Nanobody design against ribonuclease HII from Nitrosococcus oceani

The target was ribonuclease HII from Nitrosococcus oceani, an enzyme that cleaves RNA in RNA–DNA hybrids. The site comprised several strands, their neighbouring loops and a small part of a helix.

Target sequence: MLLDGGILSTSVLGQRVAGVDEVGRGPLAGPVIAGAVILDPECPISGVKDSKQLTAPARERLAALIQAQAVAWALGRAEAAEIDQFNILQASLLAMERAISALSVVPDLVLVDGKHCPPTVCPVRAIVKGDQQIMAIGAASIVAKVARDAEMIAFEESYPGYGFGIHKGYPTRAHLAALKALGPCSIHRRSFRPVRRFLEA

Starting nanobody: QVQLQESGGGLVQAGGSLRLSCAASGSSLRKGLAGWYRQAPGKQREFVAISIRQTTVSAGSVKGRFTISRDNAKNTVYLQMNSLEPEDTAVYYCNVEFLRNDYWGQGTQVTVSA

Folding the sequences together gives this model.
Amino acid sequence: MLLDGGILSTSVLGQRVAGVDEVGRGPLAGPVIAGAVILDPECPISGVKDSKQLTAPARERLAALIQAQAVAWALGRAEAAEIDQFNILQASLLAMERAISALSVVPDLVLVDGKHCPPTVCPVRAIVKGDQQIMAIGAASIVAKVARDAEMIAFEESYPGYGFGIHKGYPTRAHLAALKALGPCSIHRRSFRPVRRFLEA
Amino acid sequence: QVQLQESGGGLVQAGGSLRLSCAASGSSLRKGLAGWYRQAPGKQREFVAISIRQTTVSAGSVKGRFTISRDNAKNTVYLQMNSLEPEDTAVYYCNVEFLRNDYWGQGTQVTVSA
């Protein structure tokens, strides 16, 4: 392990920094999913910074690499019903709390993307645009996105006709048209305005 | 009462170095979260580096160039800034968490000329 803040000593402590981010605040359907990732500082992973520019297969390969080389990683989720019960902000924080709690290794510090910290006994700090500045947060974002995308693709089979395999639940023209034609299904977030307006017609 | 005194800012040419200091009074930094943030004109305040105990993390934009450290005997946190670039021009703020409250210094100006 390397040095703390540039003050050098012959003793080196292991530092376990968990990066946390969520995916899926904007969709009209499906869960919000959070990732928590503790990276090995001696094993940098290239491509995390530019992951939003990657094709889906490339991002999947990057997620697999992160999962193979991370010291620890975990996912947490909050379902559409929980989003409706609490609200999207609180559901996102719940998903993050669940991801942190599911880590097989207790982190020394938790860095969370955004402005709000989930409840945790670990030292925690929110970092605005943290996915652009902290490798572990970027890694968490990638793992969470790949997991959420895979689940939404699988939902296409369970809820045919909405287009979940393509739009991943986001409010595209195709999704809104499907809502008009078919009405909401069980994974739609009934508290979200574009969904709620179809509940009583 | 927690008070933070920042020093070490100033004008420097690109490629140069500065060391910022943040001396704390009214709290111990030994076990606390301390960090540096910066704000360029017209932009939001952004994270630069954080320290807690022996754990440190730096923003990707400054990784390898900026190093946060602390001296617990002097109750002071430092930011060593090397290979400075004009994009590093900003007001730099010290931040400390004590008893679940955030405390901020008044800021010190760093200006990097081309």

All structures and effects on binding described here were inferred by computation, not measured. Residues are numbered sequentially along each chain, without an antibody numbering scheme. Each variant was made from, and compared with, the best design so far, called the parent. The first parent was the starting nanobody, which the model could not place reliably on the target.

Gln54 to Asn and Thr55 to Tyr in CDR2, together with Glu97 to His in CDR3, ranked worse. The binding mode remained uncertain, so no contacts could explain the result.

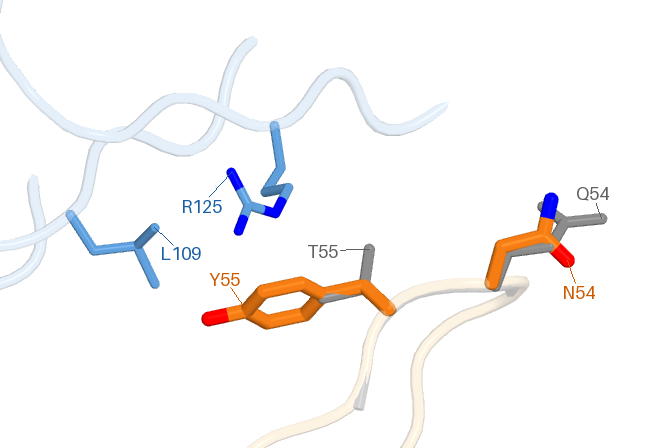
Thr55 to Tyr and Gln54 to Asn near target Leu109 and Arg125, with the old binder laid onto the new pose, old side chains gray, new ones orange and target residues blue. The close-ups each come from a single predicted structure, whose polar contacts are dashed; only those that persist from model to model count as bonds in the text.

Leu33 to Tyr in CDR1 made the nanobody less likely to bind, by the model. Again there was no dependable pose to interpret, and the starting design stayed the parent.

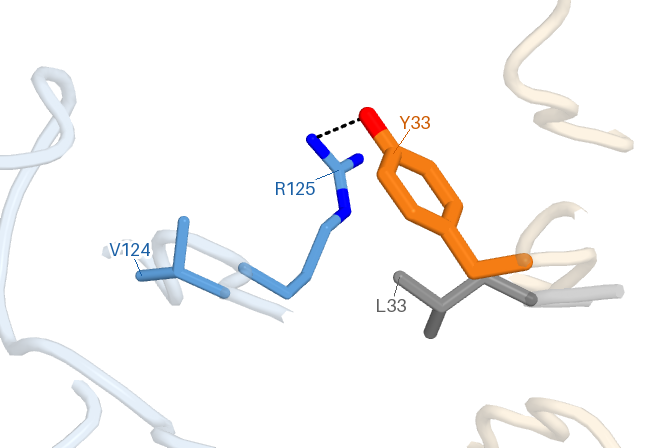
Leu33 to Tyr, with target Val124 and Arg125.

With Leu33 to Ile in CDR1, plus Ile50 to Leu and Ile52 to Phe in CDR2, predicted affinity increased greatly. A defined pose emerged, in which Phe52 rested against target Leu109 and Pro123. Ile33 lightly touched target Leu109, Val124 and Arg125, while Leu50 grazed target Leu109, Leu111, Arg125 and Ile127. All three positions were already hydrophobic, so the gain probably came from a better match of shape to this largely nonpolar surface. No single substitution could be credited, and all three were carried forward.

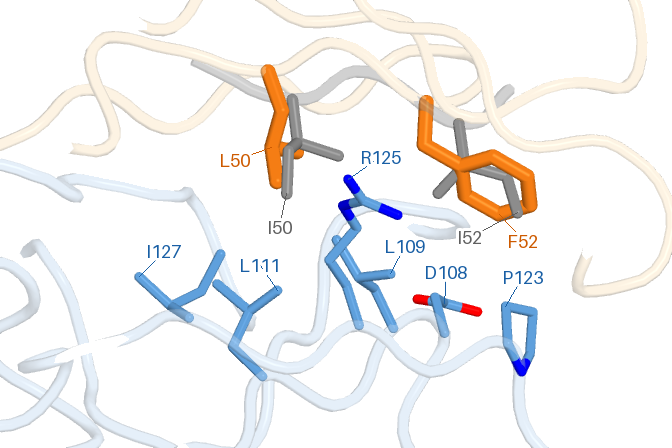
Ile50 to Leu and Ile52 to Phe among target Asp108, Leu109, Leu111, Pro123, Arg125 and Ile127.

A variant combining Thr55 to Ser and Ser58 to Thr in CDR2 with Asp102 to Glu in CDR3 ranked far worse. Position 55 lost its hydrogen bond to the backbone of target Gly14, retaining only faint contact there and with Gln15 and Val17. Position 58 lost a backbone-to-backbone hydrogen bond with target Gly6 and just brushed Gln133. Glu102 preserved the salt bridge to target Arg125, which suggested that the CDR2 changes were the costlier ones.

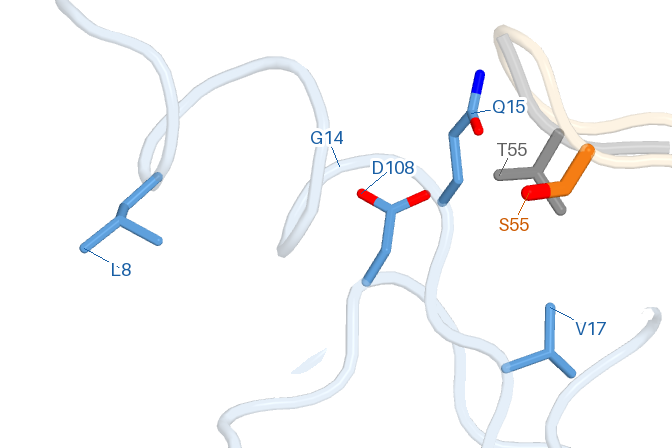
Thr55 to Ser beside target Leu8, Gly14, Gln15, Val17 and Asp108.

Gln54 to Leu and Thr56 to Leu in CDR2, with Asn95 to Trp in CDR3, were computed to be unfavorable. Position 54 had skimmed target Leu13 and Gln15 and now reached only Gln15, while position 56 lost its slight contact with target Leu8. Trp95 lay against target Arg125, where Asn95 had made a hydrogen bond. The pose shifted, and binder Thr55 gained a hydrogen bond to target Gln15. The added bulk may have been a poor exchange for a polar contact with the arginine.

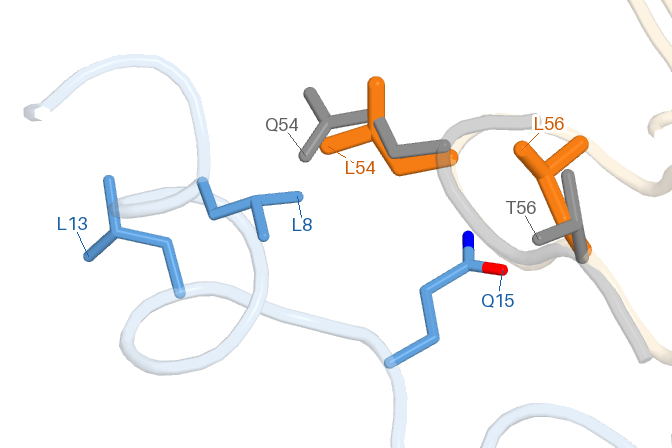
Gln54 to Leu and Thr56 to Leu, with target Leu8, Leu13 and Gln15.

Predicted affinity decreased sharply with Thr55 to Arg, Ser58 to Phe and, in CDR3, Arg100 to Leu. The parent's residues had hydrogen-bonded to the target backbone at Gly14, Gly6 and Thr120, respectively. The variant could no longer be placed reliably, and the effects of its substitutions could not be separated.

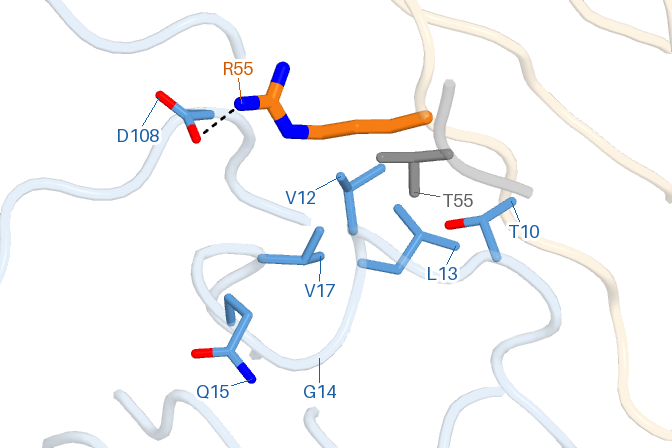
Thr55 to Arg near target Thr10, Val12, Leu13, Gly14, Gln15, Val17 and Asp108.

Ala59 to His in CDR2 was expected to reduce affinity greatly. Both side chains sat against target Gln133, but the binder's adjacent Gly60 lost its backbone-to-backbone hydrogen bond with that residue. The larger ring probably held the two main chains apart.

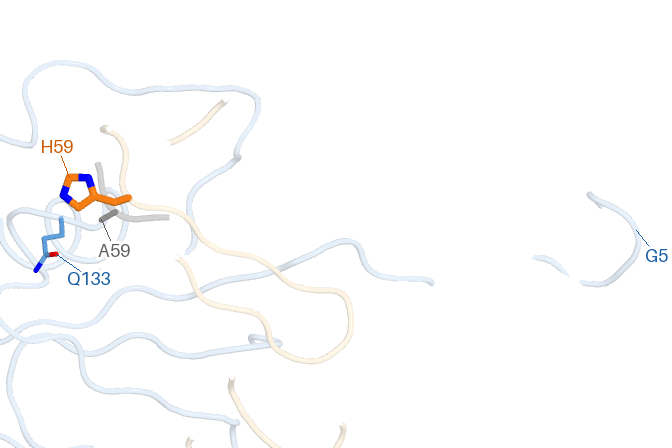
Ala59 to His, with target Gly5 and Gln133.

Ser58 to Val left predicted affinity essentially unchanged. The backbone hydrogen bond with target Gly6 gave way to a glancing contact with target Gln133, suggesting that the bond contributed little. The parent kept Ser58.

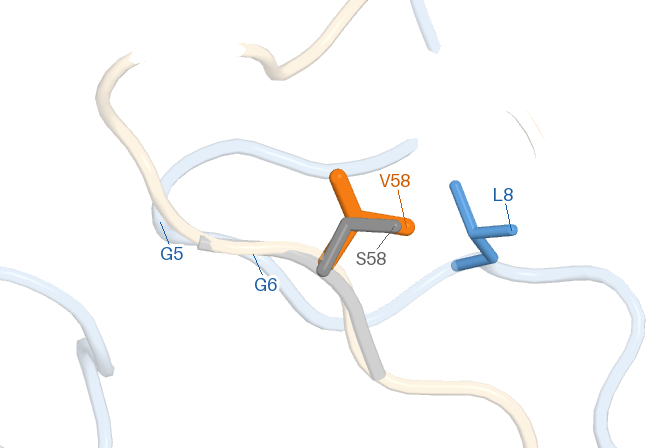
Ser58 to Val beside target Gly5, Gly6 and Leu8.

Glu97 to Asp was computed to be favorable. Glu97 had made only marginal contact with target Val124 and Arg125, whereas Asp97 formed a salt bridge with Arg125. Binder Arg100 also gained packing against target Val124. As the charge was unchanged, the shorter side chain probably positioned its carboxylate better. This variant became the parent.

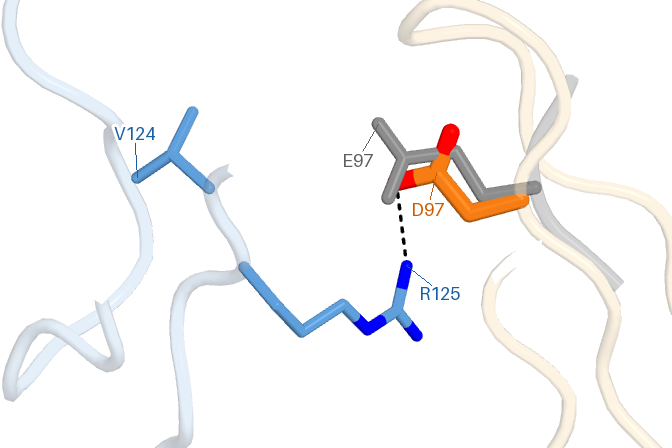
Glu97 to Asp, with target Val124 and Arg125.

Asp97 to Pro ranked far worse. The salt bridge to target Arg125 was reduced to a light touch, and binder Arg100 no longer leaned on target Val124. Proline removed the charge and may also have distorted CDR3.

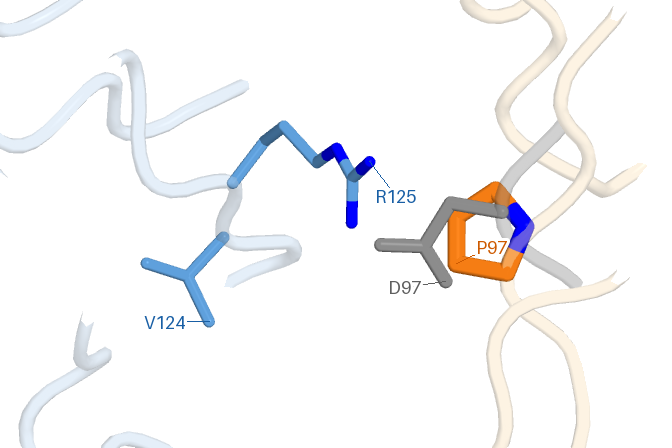
Asp97 to Pro near target Val124 and Arg125.

Phe52 to Ile made the nanobody much less likely to bind, by the model. Phe52 had covered target Leu109 and Pro123, and restoring the starting residue was enough to leave the pose unresolved. The broad aromatic ring probably spanned this patch in a way the smaller, branched side chain could not.

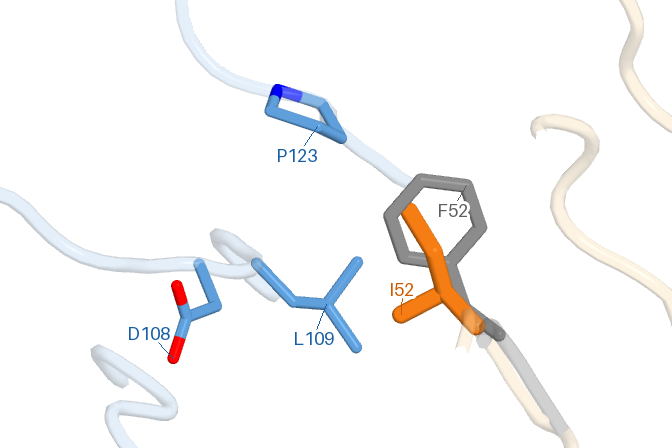
Phe52 to Ile, with target Asp108, Leu109 and Pro123.

Together, Ser58 to Thr, Ala59 to Tyr and Asp97 to Val were computed to be highly unfavorable. In the parent, Ser58 by now only grazed target Gln133, Ala59 nestled against it, and Asp97 paired with target Arg125. The variant had no dependable pose. Bulk at 59 and loss of charge at 97 were both plausible causes, given the earlier single substitutions.

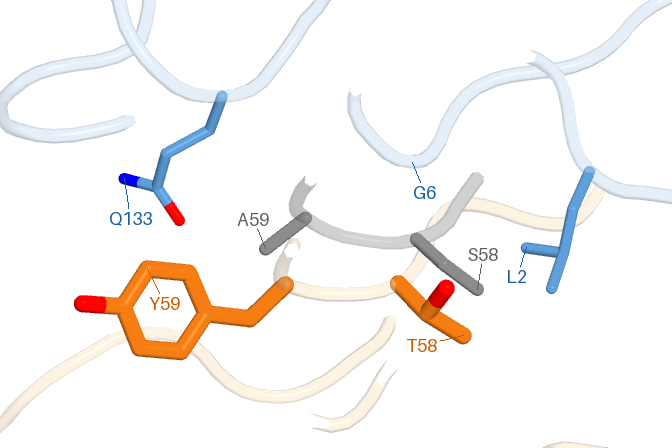
Ala59 to Tyr and Ser58 to Thr near target Leu2, Gly6 and Gln133.

With Ile33 to Asn, predicted affinity decreased steeply. Ile33 had settled against target Leu109 in the parent, but the variant lacked a defined binding mode. A polar amide was probably ill suited to burial beside a leucine.

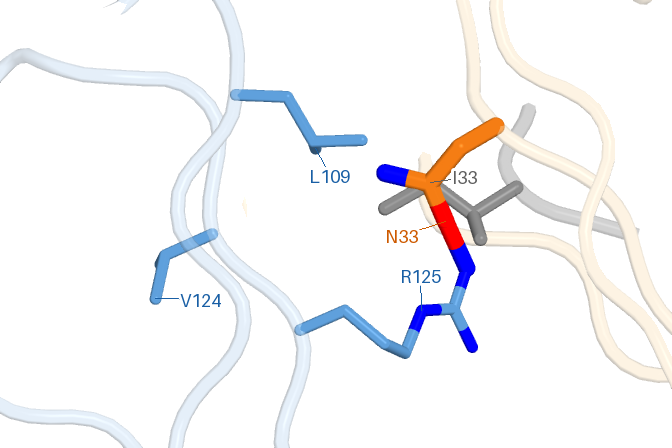
Ile33 to Asn, with target Leu109, Val124 and Arg125.

Arg100 to Asp ranked far below the parent. Arg100 had hydrogen-bonded to the backbone of target Thr120 and lain along target Val124, while Asp100 made no consistent contact. Aspartate presumably lacked both the reach and the hydrogen-bond donors for that role.

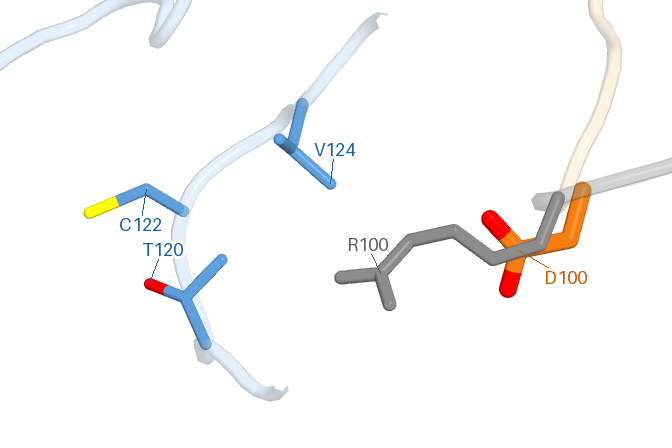
Arg100 to Asp beside target Thr120, Cys122 and Val124.

Thr55 to Ile was expected to enhance affinity. The hydrogen bond to the backbone of target Gly14 was replaced by packing against target Gln15, Val17 and Leu109. Isoleucine kept threonine's branched shape while adding nonpolar surface, which apparently outweighed the lost bond. The substitution was kept.

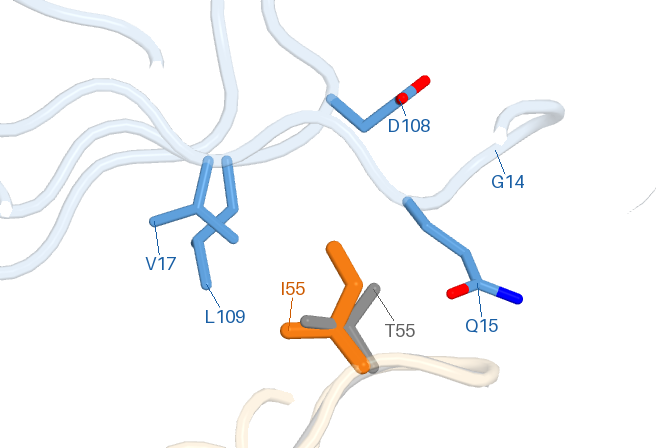
Thr55 to Ile among target Gly14, Gln15, Val17, Asp108 and Leu109.

The best design overall carried Leu33 to Ile, Ile50 to Leu, Ile52 to Phe, Thr55 to Ile and Glu97 to Asp. It ranked far better than the start, and its interface was predicted with confidence.

Final nanobody: QVQLQESGGGLVQAGGSLRLSCAASGSSLRKGIAGWYRQAPGKQREFVALSFRQITVSAGSVKGRFTISRDNAKNTVYLQMNSLEPEDTAVYYCNVDFLRNDYWGQGTQVTVSA

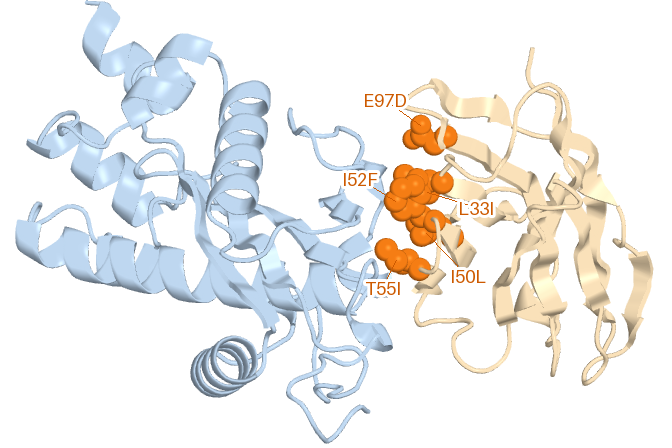
The whole final complex, with the target pale blue, the binder pale orange and side chains that differ from the start as orange spheres.

Against this target, the predictions favored a closely fitted hydrophobic face centred on target Leu109. The binder supplied it through branched aliphatic residues at 33 and 55 and an aromatic ring at 52. Binder Leu50, Val57 and framework Phe47 extended it over target Leu111, Ile127 and Ile134, although none of these was tested alone.

They also favored polar partners around target Arg125: salt bridges from binder Asp97 and Asp102, and hydrogen bonds from binder Asn95 and framework Tyr37. At 97, aspartate was preferred to glutamate. A long hydrogen-bond donor, binder Arg100, suited target Thr120 and Val124, and a small residue at 59 appeared to let binder Gly60 reach the backbone of target Gln133.

By the model, the changes to avoid were a polar residue at 33, loss of the ring at 52, bulk at 59, loss of the acid at 97 and a short acid at 100. Position 58 tolerated valine, and at 55 nonpolar packing was favored over a hydrogen bond.